Scientist: The target is a NIPSNAP protein from Nocardia: MSAAAVSAAPVHVLDRVILPAERVESWLRAWRRDYLPGAVQRGLRAPHVWRAHHDPDSVELHISWELPGIYEFYGMRGAAAADPAVARFWAETDAIAVARERQVMAVQEEAL

The starting nanobody, numbered sequentially along its chain, is: QLQLVESGGGLVQAGGSLRLSCTASGSTYVMGWFRQGPGKEREFVASIIVSSGGTYYADSVKGRFTISRDNAKNTLYLQMNSLKSEDTAVYYCAADEIPNLGDGYDHWGKGTRVTVSS

Structure prediction before any mutation:
Amino acid sequence: MSAAAVSAAPVHVLDRVILPAERVESWLRAWRRDYLPGAVQRGLRAPHVWRAHHDPDSVELHISWELPGIYEFYGMRGAAAADPAVARFWAETDAIAVARERQVMAVQEEAL
Amino acid sequence: QLQLVESGGGLVQAGGSLRLSCTASGSTYVMGWFRQGPGKEREFVASIIVSSGGTYYADSVKGRFTISRDNAKNTLYLQMNSLKSEDTAVYYCAADEIPNLGDGYDHWGKGTRVTVSS
Repeated sequence: MSAAAVSAAPVHVLDRVILPAERVESWLRAWRRDYLPGAVQRGLRAPHVWRAHHDPDSVELHISWELPGIYEFYGMRGAAAADPAVARFWAETDAIAVARERQVMAVQEEAL
Repeated sequence: QLQLVESGGGLVQAGGSLRLSCTASGSTYVMGWFRQGPGKEREFVASIIVSSGGTYYADSVKGRFTISRDNAKNTLYLQMNSLKSEDTAVYYCAADEIPNLGDGYDHWGKGTRVTVSS
């Protein structure tokens, strides 16, 4: 079995973060300053940030990333786990967030 | 609670080899090795997905270190070859019991010290 045959298909990572509406702008500034540069160095690529409509008191942010495959995701995750600044960022997020979760997805249907 | 116990650390000369072990007290989904050298931040070394055997390595150890697992003994290994002085560190085992997609591992061992002398 060739090494190329064991390469996983590209994966997309979706971070969903639900925040009090008044904390969204400050959280995004912290995310851009404290999380994003390290995330890119660890291999998370092509970030897109969307704001979903919710009630007037909270905002649901969707942050998508790309990686070449599932093994690169676990390598990135390992590097993130080694960095205390990453743990601090998420602890600060959890202190104010209503909820958050992450999904890791592979292409189910090839698109043109 | 899942317990992780590392062993196999010690003093070794540059160019030598050493094998670390990490025994888990329960089932694991992903296991990994991390290290922290003197005056440095903790860094990722290698990981393995238990069910598939898929592995990933930091660039600094590719070709020199091999991560592996003995499922019957519930034990993770790190075979370290061609050791260099910059490999001197406390080596930590980390694991998740179930899929964890976040930026941190759920469980960590206390570490085992590796010293590479020149």

Colleague: Every structure here, and every gain, loss or tie, is computed rather than measured.

Scientist: Would I miss a better binder by dropping the nanobody mutation asparagine 100 to tryptophan?

Colleague: No, predicted binding declines, so the parent sequence stays. Asn100 makes a backbone hydrogen bond to target Arg77, while the variant has no reliable placement on the target. The bulky indole may be hard to accommodate here.

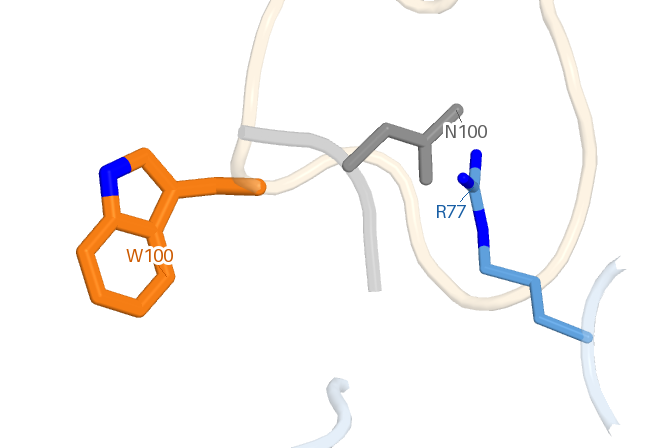
Asparagine 100 to tryptophan, overlaid on the parent pose near target Arg77, with the old side chain gray, the new one orange and the target blue. Dashes in these pictures mark polar contacts in a single prediction; some don't hold up in repeat predictions, and the text doesn't count them.

Scientist: How does pairing tyrosine 29 to proline with tyrosine 105 to valine affect recognition?

Colleague: Predicted recognition suffers, and neither is kept. Binder Tyr29 only grazes target Tyr74, whereas binder Tyr105 rests against target Arg77 and Ala81. The variant's pose is uncertain, and the two effects can't be separated.

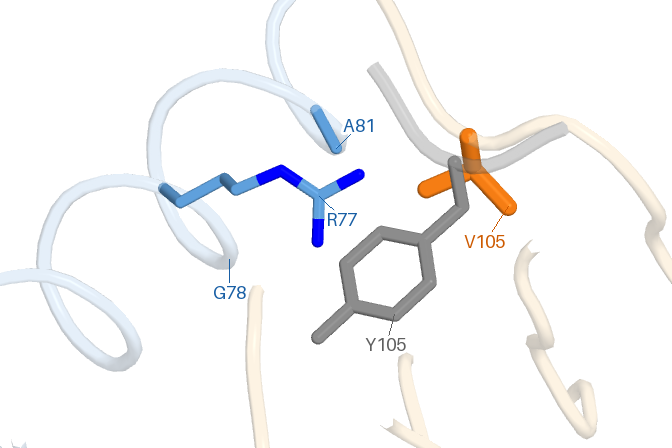
Tyrosine 105 to valine, overlaid on the parent pose beside target Arg77, Gly78 and Ala81.

Scientist: Does glycine 54 to serine outperform the parent sequence?

Colleague: No, it is predicted to underperform and is set aside. Gly54 just brushes target Tyr71, and serine leaves no dependable pose. So faint a contact doesn't explain the loss.

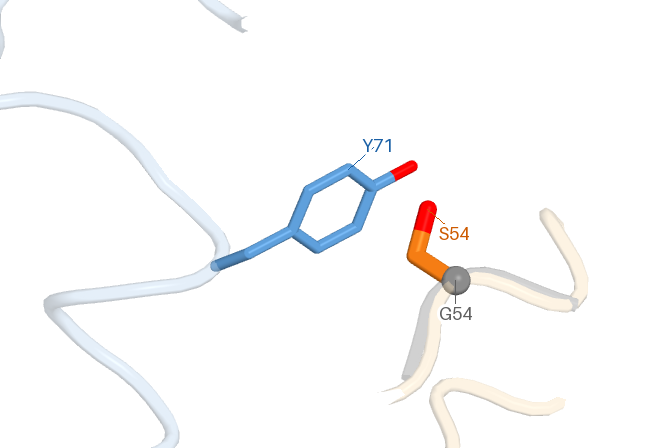
Glycine 54 to serine, overlaid on the parent pose near target Tyr71.

Scientist: Does leucine 101 to tyrosine compromise recognition?

Colleague: No, predicted recognition improves greatly, and this becomes the parent sequence. Like leucine, tyrosine lies against target Phe73, Arg102 and Val104 and makes a backbone hydrogen bond to that arginine, though contact with target Gln103 goes. Its broad ring probably fits this aromatic and aliphatic surface better.

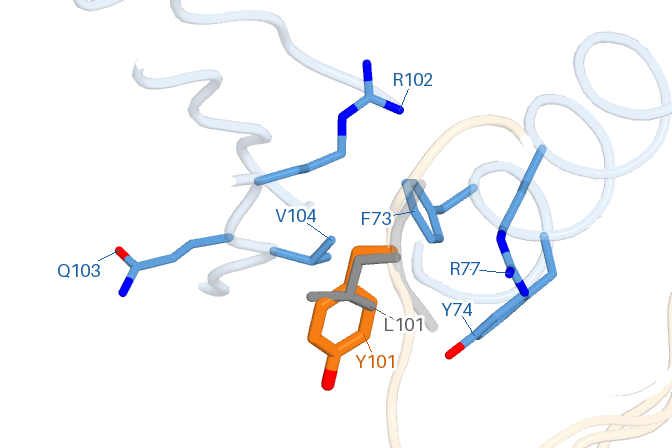
Leucine 101 to tyrosine among target Phe73, Arg102, Gln103 and Val104.

Scientist: Does aspartate 96 to glutamate reduce binding?

Colleague: Yes, predicted binding falls sharply, so Asp96 stays. It forms a salt bridge with target Arg77, and the variant can't be placed with confidence. Glutamate keeps the charge but adds a methylene, suggesting that reach matters here.

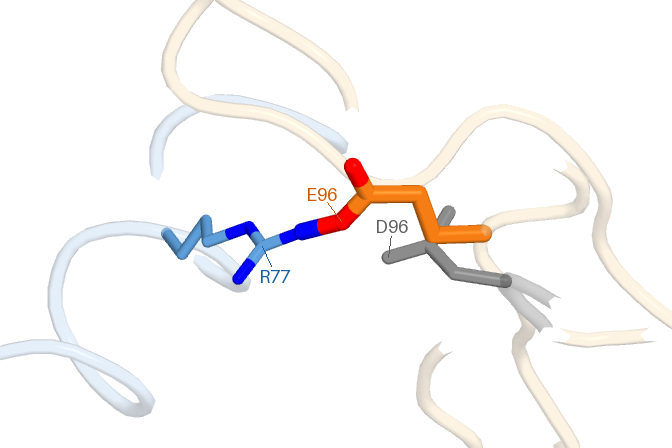
Aspartate 96 to glutamate beside target Arg77.

Scientist: If I drop asparagine 100 to glycine, am I missing a better binder?

Colleague: No, it is expected to bind far worse, so Asn100 remains. In this parent sequence it leans on target Arg77 as well as making the backbone hydrogen bond. Glycine gives no trustworthy pose, perhaps because the asparagine side chain helps shape the loop.

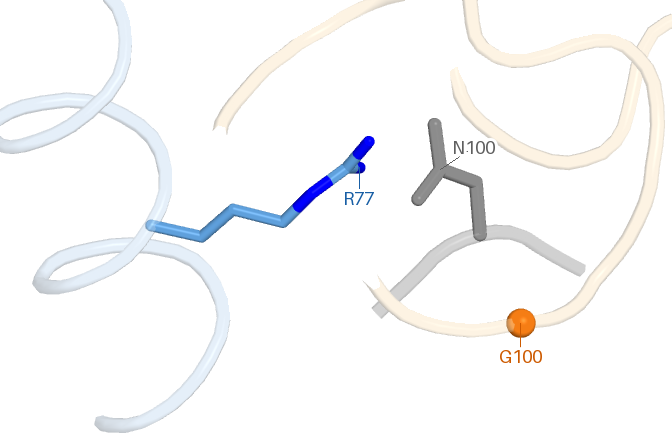
Asparagine 100 to glycine, overlaid on the parent pose at target Arg77.

Scientist: What happens to recognition with isoleucine 49 to leucine plus tyrosine 56 to isoleucine?

Colleague: Modelled recognition improves, and both enter the parent sequence. Binder position 49 goes from touching target Tyr71 and Tyr74 to Tyr74 alone, while position 56 shifts from target Gly75 onto both tyrosines. Aliphatic packing against those rings may help, but this round can't credit either mutation alone.

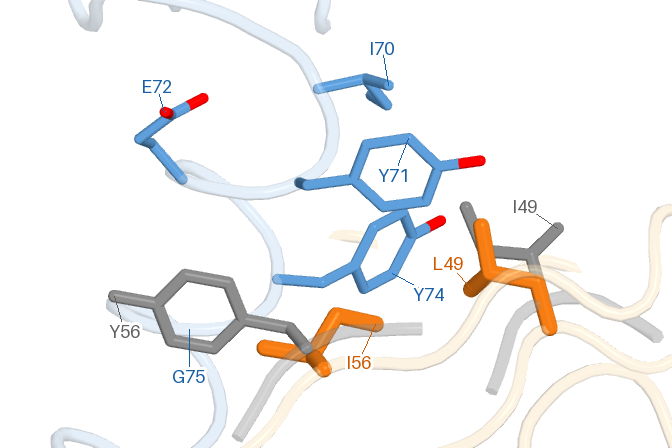
Isoleucine 49 to leucine and tyrosine 56 to isoleucine near target Tyr71, Tyr74 and Gly75.

Scientist: Does tyrosine 29 to leucine, together with aspartate 96 to tyrosine, beat the parent sequence?

Colleague: No, its predicted binding is far weaker, and neither carries forward. No clear pose emerges. Binder Tyr29 hardly meets target Tyr74, so removing the charge that pairs with target Arg77 seems the likelier cause, although either mutation could contribute.

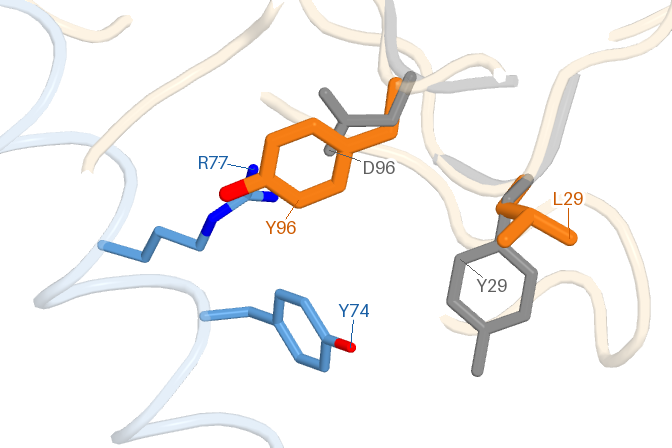
Tyrosine 29 to leucine and aspartate 96 to tyrosine, overlaid on the parent pose by target Tyr74 and Arg77.

Scientist: Is recognition compromised by aspartate 103 to valine?

Colleague: Yes, severely in the predictions, so Asp103 stays. It hydrogen bonds to target Tyr35 and Trp90, forms a salt bridge with target Arg102, nestles against target Ala80 and Val86, and bonds backbone to backbone with target Ala81. Valine merely touches target Val86, Ala87 and Trp90, and binder Tyr101 loses its backbone hydrogen bond. Binder Glu41 trades a close approach to the like-charged target Asp83 for contact with target Pro84, but that apparently can't offset the missing carboxylate.

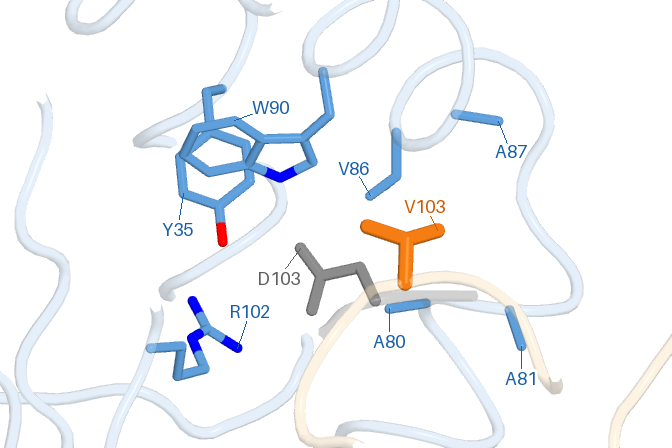
Aspartate 103 to valine among target Tyr35, Val86, Ala87, Trp90 and Arg102.

Scientist: Does tyrosine 105 to phenylalanine weaken binding?

Colleague: Yes, computed binding drops steeply, and Tyr105 is retained. It lies against target Arg77 and Ala81, whereas this variant has no reliable pose. Only a hydroxyl is removed, and the contacts don't explain why that costs so much in this parent sequence.

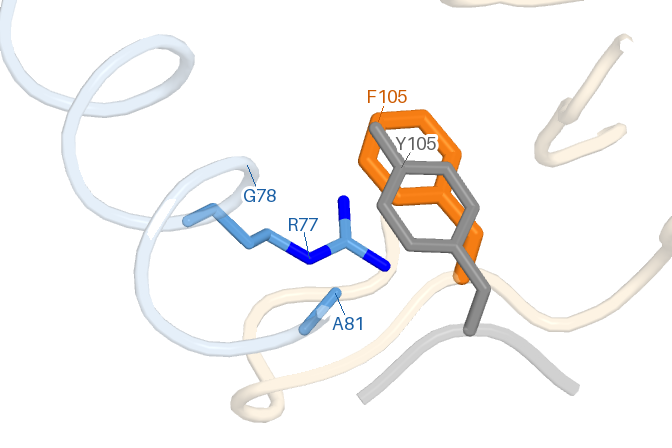
Tyrosine 105 to phenylalanine beside target Arg77, Gly78 and Ala81.

Scientist: Would leaving out tyrosine 29 to arginine mean missing a better binder?

Colleague: No, leave it out; predicted binding is much poorer. Tyr29 only skims target Tyr74, and with arginine the placement is uncertain. The contacts offer no clear reason for so large a loss.

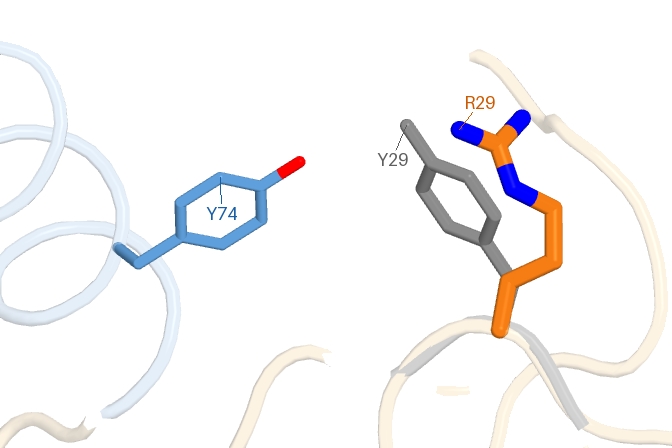
Tyrosine 29 to arginine, overlaid on the parent pose near target Tyr74.

Scientist: Can you explain the effect of glycine 104 to glutamine on recognition?

Colleague: Recognition is predicted to improve, making this the parent sequence. Binder Gln104 keeps glycine's backbone hydrogen bond to target Arg77 and adds contact with target Ala87, although binder Asn100 stops leaning on the arginine. Having a side chain that reaches more of the helical surface may account for the gain.

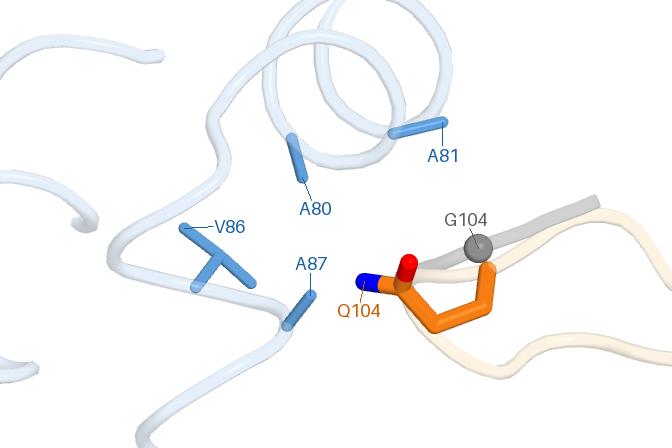
Glycine 104 to glutamine near target Ala80, Ala81, Val86 and Ala87.

Scientist: Does glycine 54 to alanine, with isoleucine 56 to proline, outperform the parent sequence?

Colleague: No, they are predicted to perform alike, so the parent sequence stands. Alanine loses glycine's faint contact with target Tyr71, while proline keeps target Tyr71 and Tyr74 and adds Gly75. Both mutations may be neutral, or their effects may cancel.

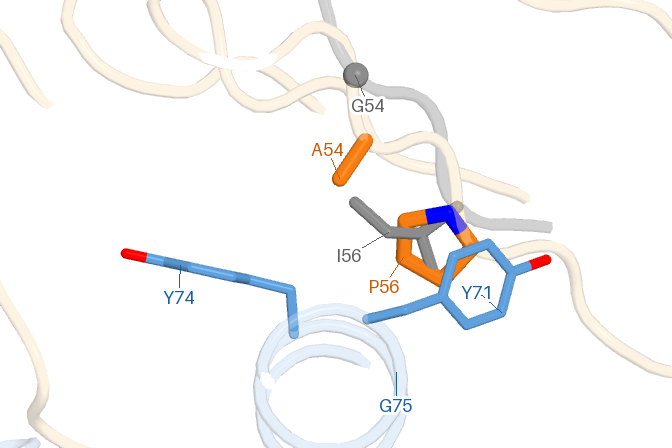
Glycine 54 to alanine and isoleucine 56 to proline by target Tyr71, Tyr74 and Gly75.

Scientist: Does combining isoleucine 56 to valine with tyrosine 105 to phenylalanine compromise recognition?

Colleague: No, modelled recognition is about the same, and neither is adopted. Valine still meets target Tyr71 and Tyr74, and phenylalanine still meets target Arg77 and Ala81. Phenylalanine fares badly in round ten, so its effect seems to depend on context, possibly binder Gln104 or Val56.

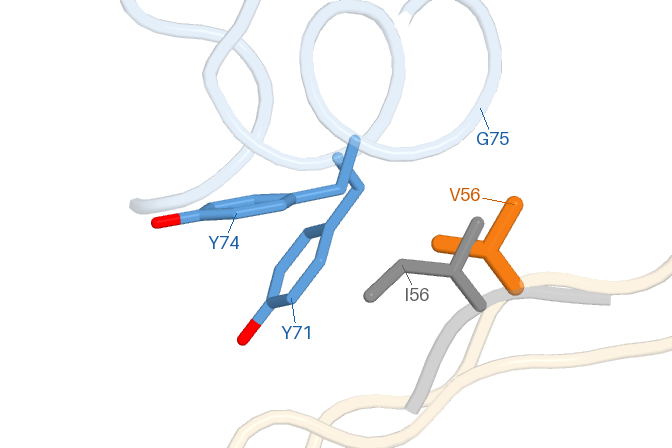
Isoleucine 56 to valine beside target Tyr71, Tyr74 and Gly75.

Scientist: Is binding reduced by aspartate 103 to glutamate?

Colleague: No, predicted binding holds, though the parent sequence keeps Asp103. Glutamate preserves the hydrogen bonds to target Tyr35 and Trp90 and the salt bridge with target Arg102. The backbone bond to target Ala81 goes, as does the one from binder Tyr101. Valine loses both backbone bonds too, which points to the carboxylate as what matters.

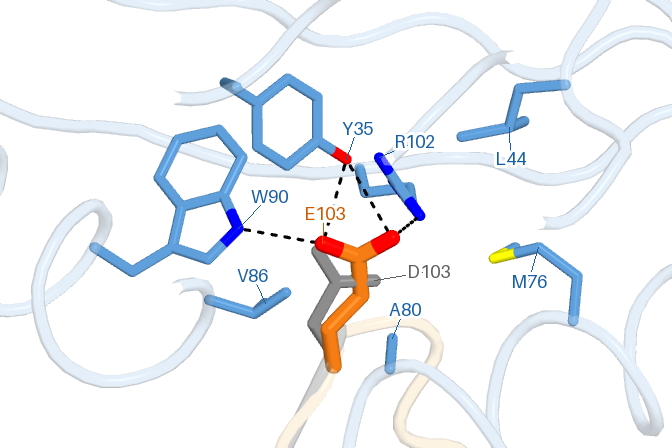
Aspartate 103 to glutamate among target Tyr35, Ala80, Val86, Trp90 and Arg102.

Scientist: Suppose I drop tyrosine 101 to aspartate. Do I miss a better binder?

Colleague: No, expected binding declines sharply, so Tyr101 stays. Its packing against target Phe73, Arg102 and Val104 and its backbone hydrogen bond give way to glancing contacts with target Phe73, Arg77 and Arg102. Binder Asn100 also swaps its bond to target Arg77 for one to the backbone of target Val104. Aspartate is probably too small and polar to cover this patch, despite the nearby arginines.

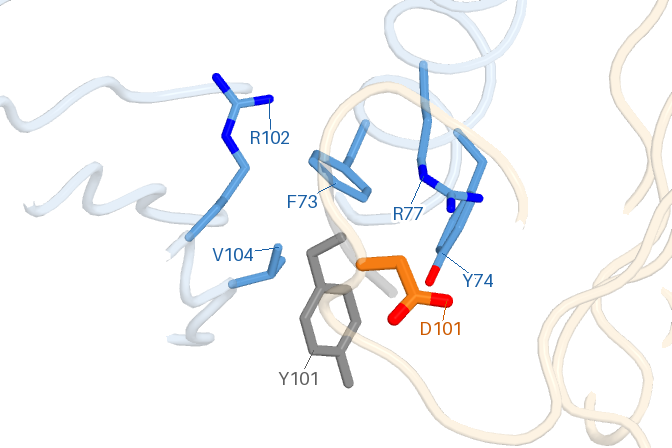
Tyrosine 101 to aspartate near target Phe73, Arg77, Arg102 and Val104.

Scientist: Which variant ranks highest overall?

Colleague: The one combining isoleucine 49 to leucine, tyrosine 56 to isoleucine, leucine 101 to tyrosine and glycine 104 to glutamine. It has a confidently modelled interface and is predicted to bind far better than the start.

Its sequence is: QLQLVESGGGLVQAGGSLRLSCTASGSTYVMGWFRQGPGKEREFVASILVSSGGTIYADSVKGRFTISRDNAKNTLYLQMNSLKSEDTAVYYCAADEIPNYGDQYDHWGKGTRVTVSS

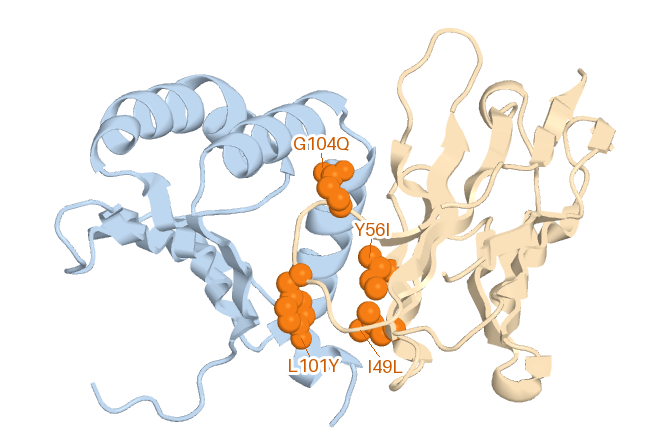
The whole final complex, with the target pale blue, the binder pale orange and side chains that differ from the start as orange spheres.

Scientist: What does this target want from a binder?

Colleague: The predictions favor acidic partners for two target arginines. Target Arg77 pairs with binder Asp96 and takes backbone hydrogen bonds from binder Asn100, Gly102 and Gln104. Target Arg102, with Tyr35 and Trp90, suits a carboxylate at binder position 103, where either aspartate or glutamate serves.

Around those charges, they favor tyrosine at binder position 101, glutamine over glycine at 104, and an aromatic ring at 105, most dependably tyrosine. Binder Leu49 and Ile56 cover target Tyr71 and Tyr74 in the final model, and valine or proline at 56 is tolerated in the combinations tried. Binder Val30, Phe34 and Phe44 add nonpolar packing, though no round varies them.

On the binder, the predictions argue against lengthening Asp96, making 103 nonpolar, putting aspartate at 101, or replacing Asn100 with something very bulky or very flexible. They also favor keeping Tyr29 and avoiding serine at 54, since even a position with little target contact can be costly to change.